A cysteine on the face of a helix, surrounded by aliphatic side chains and flanked by glutamates, marks the site that this nanobody (VHH) is modelled to cover. The target is a Fido domain-containing protein from Lacticaseibacillus, and the sequence may represent just one domain of it.

Target sequence: MKYLSQSELITINVCLQQEANQRASIRDAKALDYIVRSAHQDVFGQQLYANATDLAIFYFVKLIKKHVFNDGNKRTAYLSFLDCLALNHITFKPDSAQRRQLAELAIHVARVDGEPQSLWNEVKAIVQEMLIK

Starting nanobody: QVQLQESGGGLVQPGGSLRLSCAASGFTSSVLLSYWVRQAPEKGLEWVSTIFYIEDITYYKDSVKGRFTVSRDNAKNTLYLQMNSLKPEDAAQYYCATILRTSGGAPEYRGQGTQVTVSS

This is the structural model for those sequences.
């Protein structure tokens, strides 16, 4: 399974901030390092994020919740999610309705306090329903 | 060795069109994104357009939206910038850049540039 690097995550945000005519900056470098390292995390020799869908959801939720960048965290999370799926050979081409639903999901993730298991379950259910099989 | 070579610049009248090409060779890994920047005399580098190779998602500076189109041809390893309705303020040296995806980073490569001149 292929993972996103710290440089790749920074680059995505930089390019998004250029489109928004804003300066890119990192708000919490320790949180970024944590996300990059935690993606590889295993428990008792089994990877915590065992498939590409779960890994992509991890990037989506964590980039939003940890507020890594001063701006563009939701859009960075969205592109990182898509890139993770594509990098791991999961074909997903969201239509306009699915793009809107993912944007609303990103806002919802940002508004929920903390990272309760119910949030993770909700995000996973919505994402799984969107994927084409 | 990674090399990027821009071409297609030249002299054009206001309202005219040019198509810039950026031919790439020597890539050692997959591409994350490519972008175009420009530099006019006495100005810094100005971002123009980006294409993310995932889904060919494109972004444009507001002043060029609707006039410029960035695209790519994977078979030819070539990035394009179609520039229509050119204005004097578009005159600049145009550079393409490509960022690769590697396990340890996202290295950036940039070409030597091609000159676009818009004369009234």

Numbering runs sequentially along each chain and follows no antibody scheme. The cysteine is target Cys15, in a helical stretch that supplies contacts from Ser7 to Glu19. A second helical stretch, from Leu79 to Leu87, and the loop residue Lys93 make up most of the remaining site. All structures and outcomes here come from computational prediction of the interface, and none has been confirmed by experiment. Each variant is compared with the reference, the best design up to that point, which is initially the starting nanobody.

The first variant carries F52M in CDR2, where the binder's Phe52 rests against target Ile12 and Leu79. It ranks lower than the reference. The calculation cannot place this variant reliably, so the methionine's contacts are unknown. A broad, rigid ring probably spans the gap between the two helical stretches better than a thin, flexible chain.

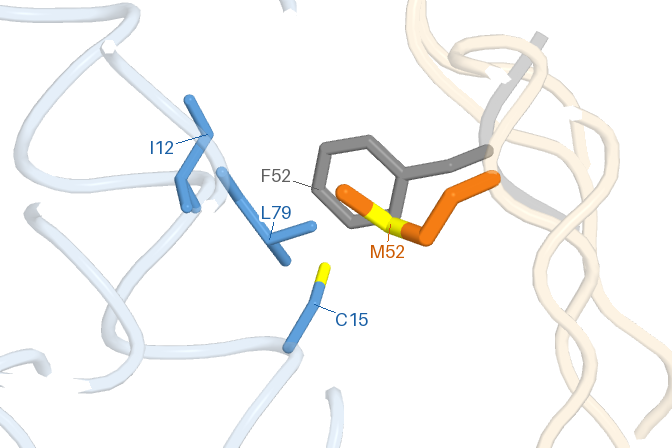
F52M is shown with the old side chain in gray, the new one in orange, and target Ile12, Cys15 and Leu79 in blue. These views use one predicted model apiece and draw its polar contacts as dashes; the text goes by what most predictions agree on, which may be fewer bonds.

In CDR1, L32K puts a lysine in place of a leucine that lies against target Glu8 and Thr11. The mutation is predicted to be damaging, and no dependable binding geometry emerges. Although lysine could in principle pair with Glu8, the cost of partly burying a charge may outweigh that attraction.

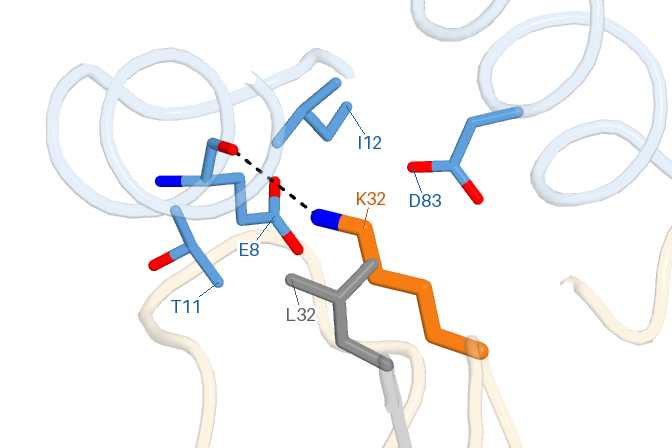
L32K is shown beside target Glu8, Thr11, Ile12 and Asp83.

A106G removes the methyl group with which the binder's Ala106, in CDR3, touches target Ser7. The modelled interaction gets weaker, and the nanobody's placement becomes uncertain. Glycine offers no side chain for packing and makes the backbone more flexible, and either effect could account for the loss.

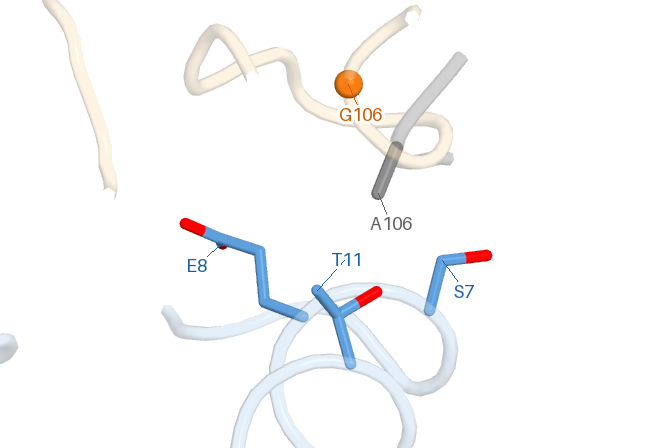
A106G appears with target Ser7, Glu8 and Thr11.

A106E replaces the same alanine, next to target Ser7, with a longer, acidic side chain. This variant is disfavored by the calculation. There is no trustworthy complex to inspect, but repulsion between the new carboxylate and nearby target Glu8 is a plausible cause.

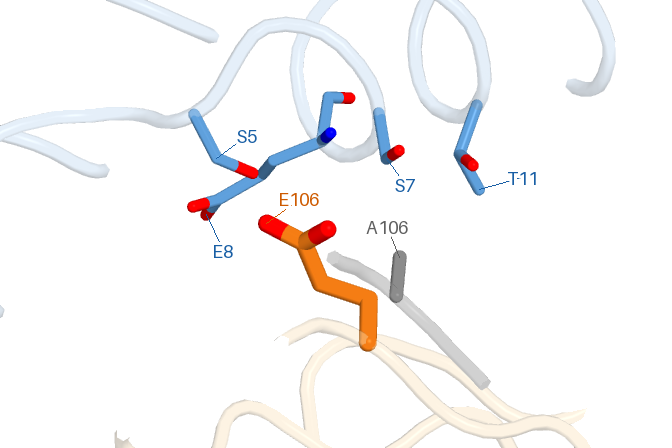
A106E is laid onto the reference pose, near target Ser5, Ser7, Glu8 and Thr11.

L32F exchanges the CDR1 leucine that contacts target Glu8 and Thr11 for an aromatic residue. The variant ranks higher and becomes the reference. Phe32 keeps the leucine's partners and also reaches target Ile12, which suggests that the ring covers more of the helix's nonpolar surface without bringing a charge into the interface. L32F is carried forward.

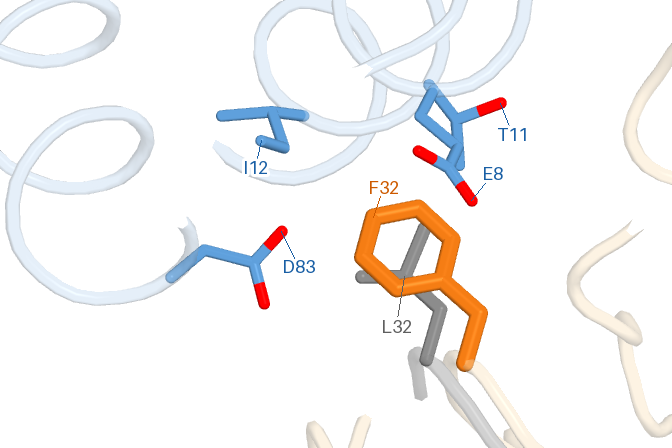
L32F is drawn among target Glu8, Thr11, Ile12 and Asp83.

R101Y alters CDR3, where the binder's Arg101 forms salt bridges with target Glu8 and Asp83 and leans on Leu87. The modelled interaction gets much weaker, with no reliable arrangement of the two chains. Tyrosine is large and can form a hydrogen bond, but it has no positive charge. The likely loss is the electrostatic link that arginine makes between acidic residues on the two helical stretches.

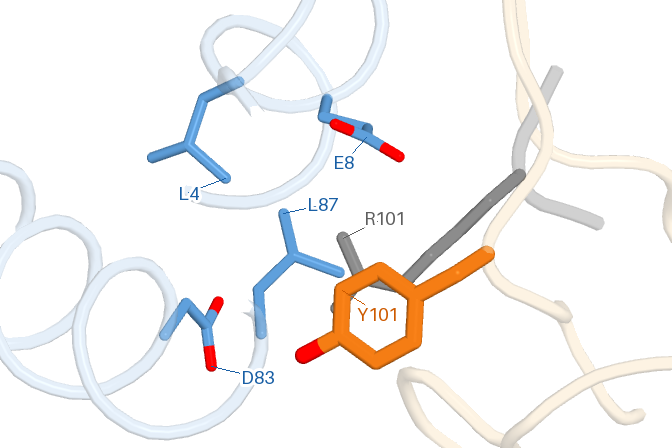
R101Y is shown with target Leu4, Glu8, Asp83 and Leu87.

I54R introduces an arginine in CDR2, where the reference's Ile54 sits against target Asp83 and Ala86. It is predicted to be severely damaging, and the new contacts cannot be assigned. An acidic neighbor does not guarantee a useful salt bridge. Asp83 already pairs with the binder's Arg101, and another long cation may crowd that pair while giving up compact packing on Ala86.

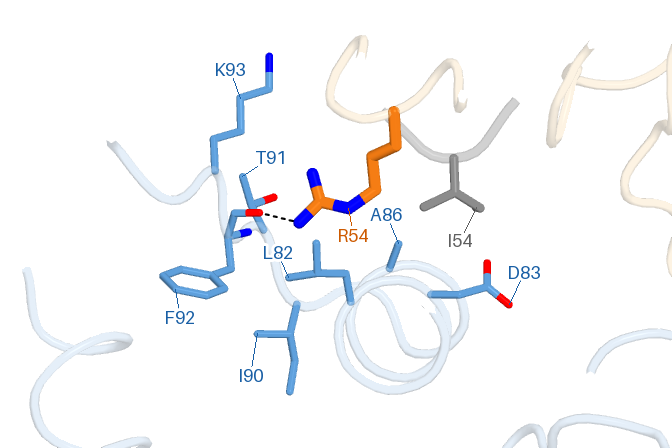
I54R appears with target residues including Leu82, Asp83, Ala86, Phe92 and Lys93.

R101K keeps a positive charge at the binder position that bridges target Glu8 and Asp83 and touches Leu87. The variant ranks far lower, and its position on the target is unresolved. Taken with the tyrosine result, this suggests that neither bulk nor charge alone is enough. Arginine's flat guanidinium group can donate hydrogen bonds across a wide span, whereas the shorter lysine, ending in a single amine, may be unable to serve both carboxylates.

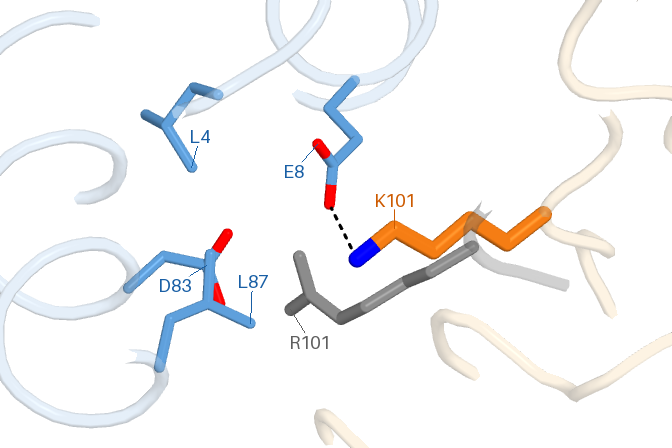
R101K is drawn against target Leu4, Glu8, Asp83 and Leu87.

L33F enlarges the CDR1 leucine that meets target Cys15. The calculation strongly disfavors it and yields no convincing complex. The space beside the cysteine may be too tight for a ring. The same exchange helps at binder position 32, so the value of extra bulk seems to depend on exactly where the side chain points.

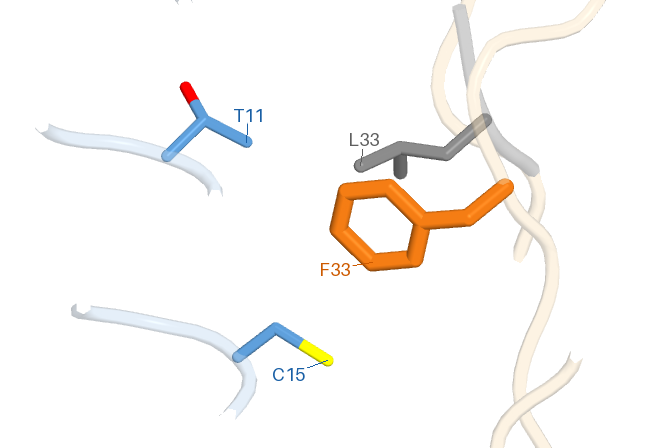
L33F is shown next to target Thr11 and Cys15.

F32D places a small acidic residue where the binder's Phe32 covers target Glu8, Thr11 and Ile12. The modelled interaction becomes far weaker, and the variant has no dependable placement. Aspartate probably costs twice, removing the ring's nonpolar surface and setting a negative charge close to Glu8.

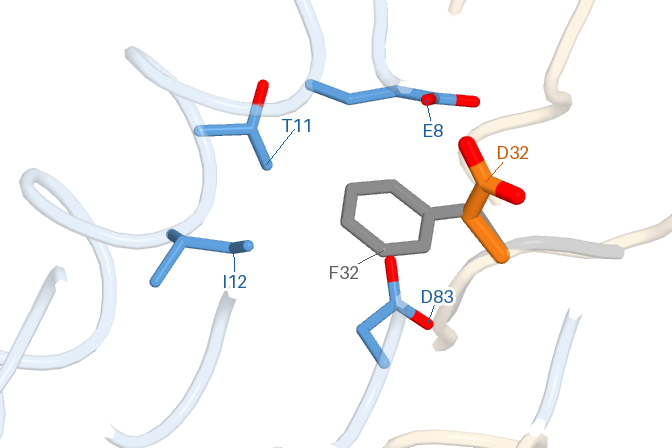
F32D is overlaid on the reference pose, with target Glu8, Thr11, Ile12 and Asp83.

F32Y retains the ring that lies on target Glu8, Thr11 and Ile12 and adds a hydroxyl at its tip. This mutation is predicted to be highly damaging. With no reliable structure, contacts cannot explain so large an effect from so small a change. One possibility is that the ring's tip has neither room nor a hydrogen-bond partner for the hydroxyl.

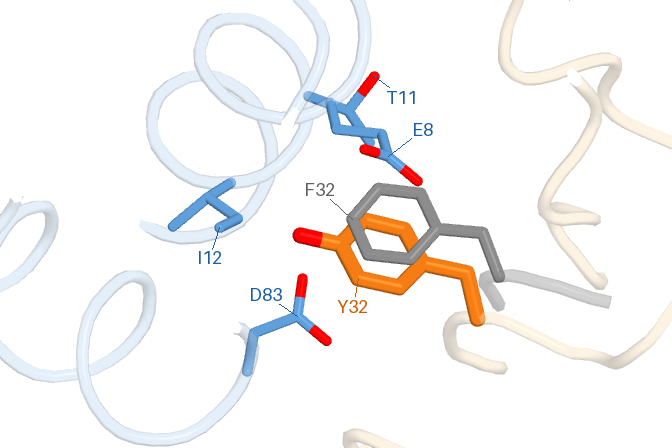
F32Y appears alongside target Glu8, Thr11, Ile12 and Asp83.

I54V trims one carbon from the CDR2 isoleucine in contact with target Asp83 and Ala86. The mutation is predicted to be tolerated, ranking about level with the reference, and is not carried forward. Val54 touches the same target residues. The extra carbon therefore seems to add little, and the contrast with arginine points to a preference for a compact, nonpolar side chain.

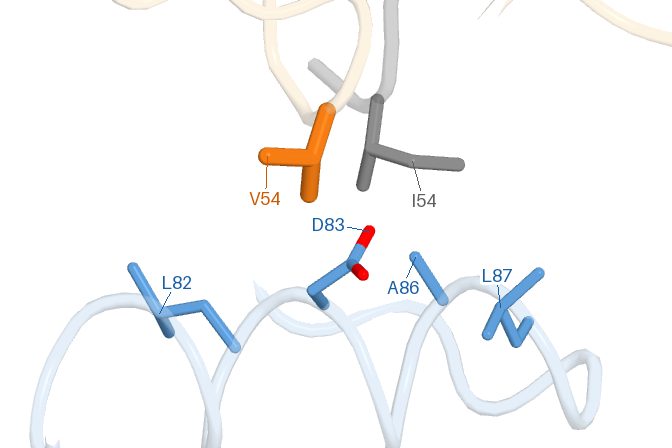
I54V is shown with target Leu82, Asp83, Ala86 and Leu87.

F32R substitutes a long, positively charged side chain for the CDR1 ring that contacts target Glu8, Thr11 and Ile12. It ranks far below the reference and cannot be positioned with confidence. Lysine, aspartate, tyrosine and arginine all lose ground at this position, so it appears to need a purely hydrocarbon side chain despite the acidic residues nearby.

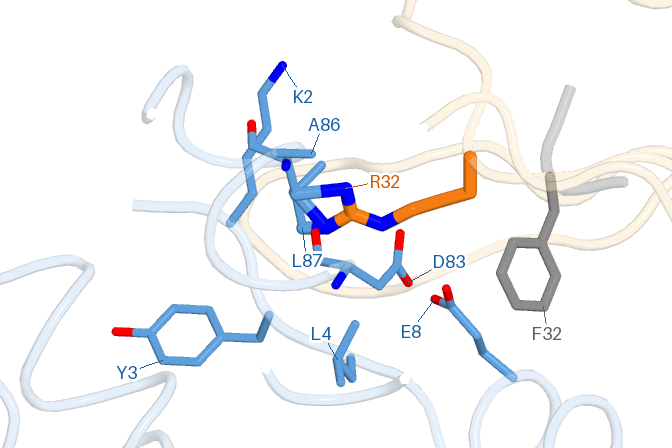
F32R is drawn with target residues including Leu4, Glu8, Asp83, Ala86 and Leu87.

A106L gives CDR3 a larger aliphatic residue where Ala106, in the current reference, only grazes target Ser7. The mutation is predicted to be advantageous and joins L32F in the new reference. Leu106 rests against both Ser7 and Glu8 of the target. It probably fills space that alanine and glycine leave empty, without the negative charge that glutamate brings toward Glu8.

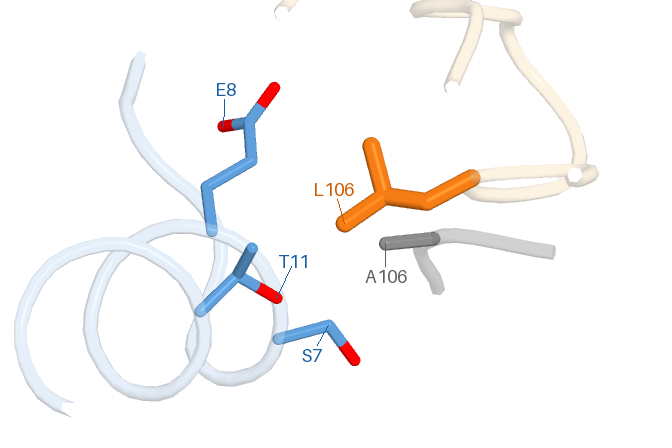
A106L appears beside target Ser7, Glu8 and Thr11.

Y59M puts a flexible thioether chain in place of the CDR2 tyrosine that lies against target Leu16, Glu19 and Leu79. The modelled interaction gets much stronger, and the variant becomes the reference. Met59 keeps Leu16 and Glu19, gives up Leu79 and gains Cys15, while the backbone of the binder's neighboring framework residue, Tyr60, gains a hydrogen bond to target Glu19. Methionine may fit the surface around the cysteine more closely and let the adjacent backbone approach the helix, though the contributions of packing and hydrogen bonding cannot be separated.

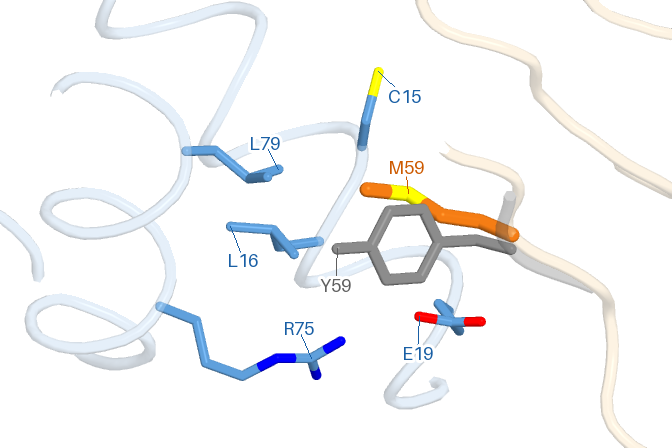
Y59M is shown among target Cys15, Leu16, Glu19, Arg75 and Leu79.

The best design overall combines L32F, A106L and Y59M. It ranks far higher than the starting nanobody, and its interface is predicted with confidence.

Final nanobody: QVQLQESGGGLVQPGGSLRLSCAASGFTSSVFLSYWVRQAPEKGLEWVSTIFYIEDITMYKDSVKGRFTVSRDNAKNTLYLQMNSLKPEDAAQYYCATILRTSGGLPEYRGQGTQVTVSS

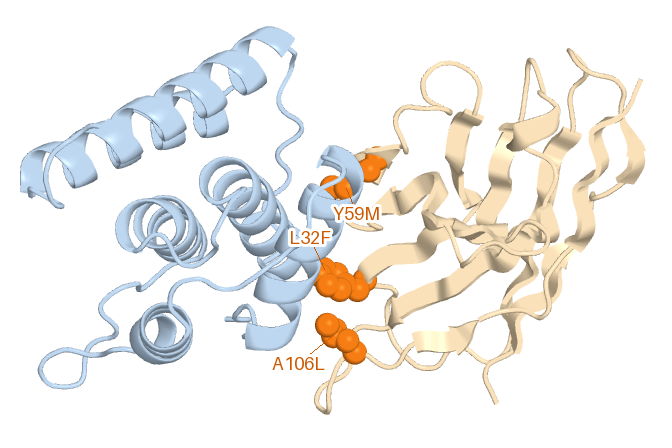
The whole final complex is shown with the target in pale blue, the binder in pale orange, and the side chains that differ from the start as orange spheres.

The predictions favor a binder that lays nonpolar side chains along the target's Cys15 helix and reaches the acidic pair, Glu8 and Asp83, with an arginine at position 101. On the binder, the preferred packing residues are leucine at 106 against target Ser7 and Glu8, phenylalanine at 32 over Glu8, Thr11 and Ile12, phenylalanine at 52 against Ile12 and Cys15, and methionine at 59 against Cys15, Leu16 and Glu19. Binder position 54 suits a compact branched residue, isoleucine or valine, facing target Asp83 and Ala86.

Several unvaried residues also contribute in the final model, so their side-chain preferences remain open. In the binder's framework, Trp47 lies against target Gln18 and Glu19, and that glutamate also takes the Tyr60 backbone hydrogen bond and a salt bridge from Lys65. In CDR2, Glu55 touches target Lys93, and Ile57 touches target Leu79.

The calculation disfavors charge or a ring hydroxyl at binder position 32, phenylalanine in place of Leu33, methionine at 52, arginine at 54, glycine or glutamate at 106, and tyrosine or even lysine at 101. Every charge introduced near the target's acidic residues ranks lower. What the predictions reward is keeping the existing salt bridges and improving the fit of the nonpolar side chains around them.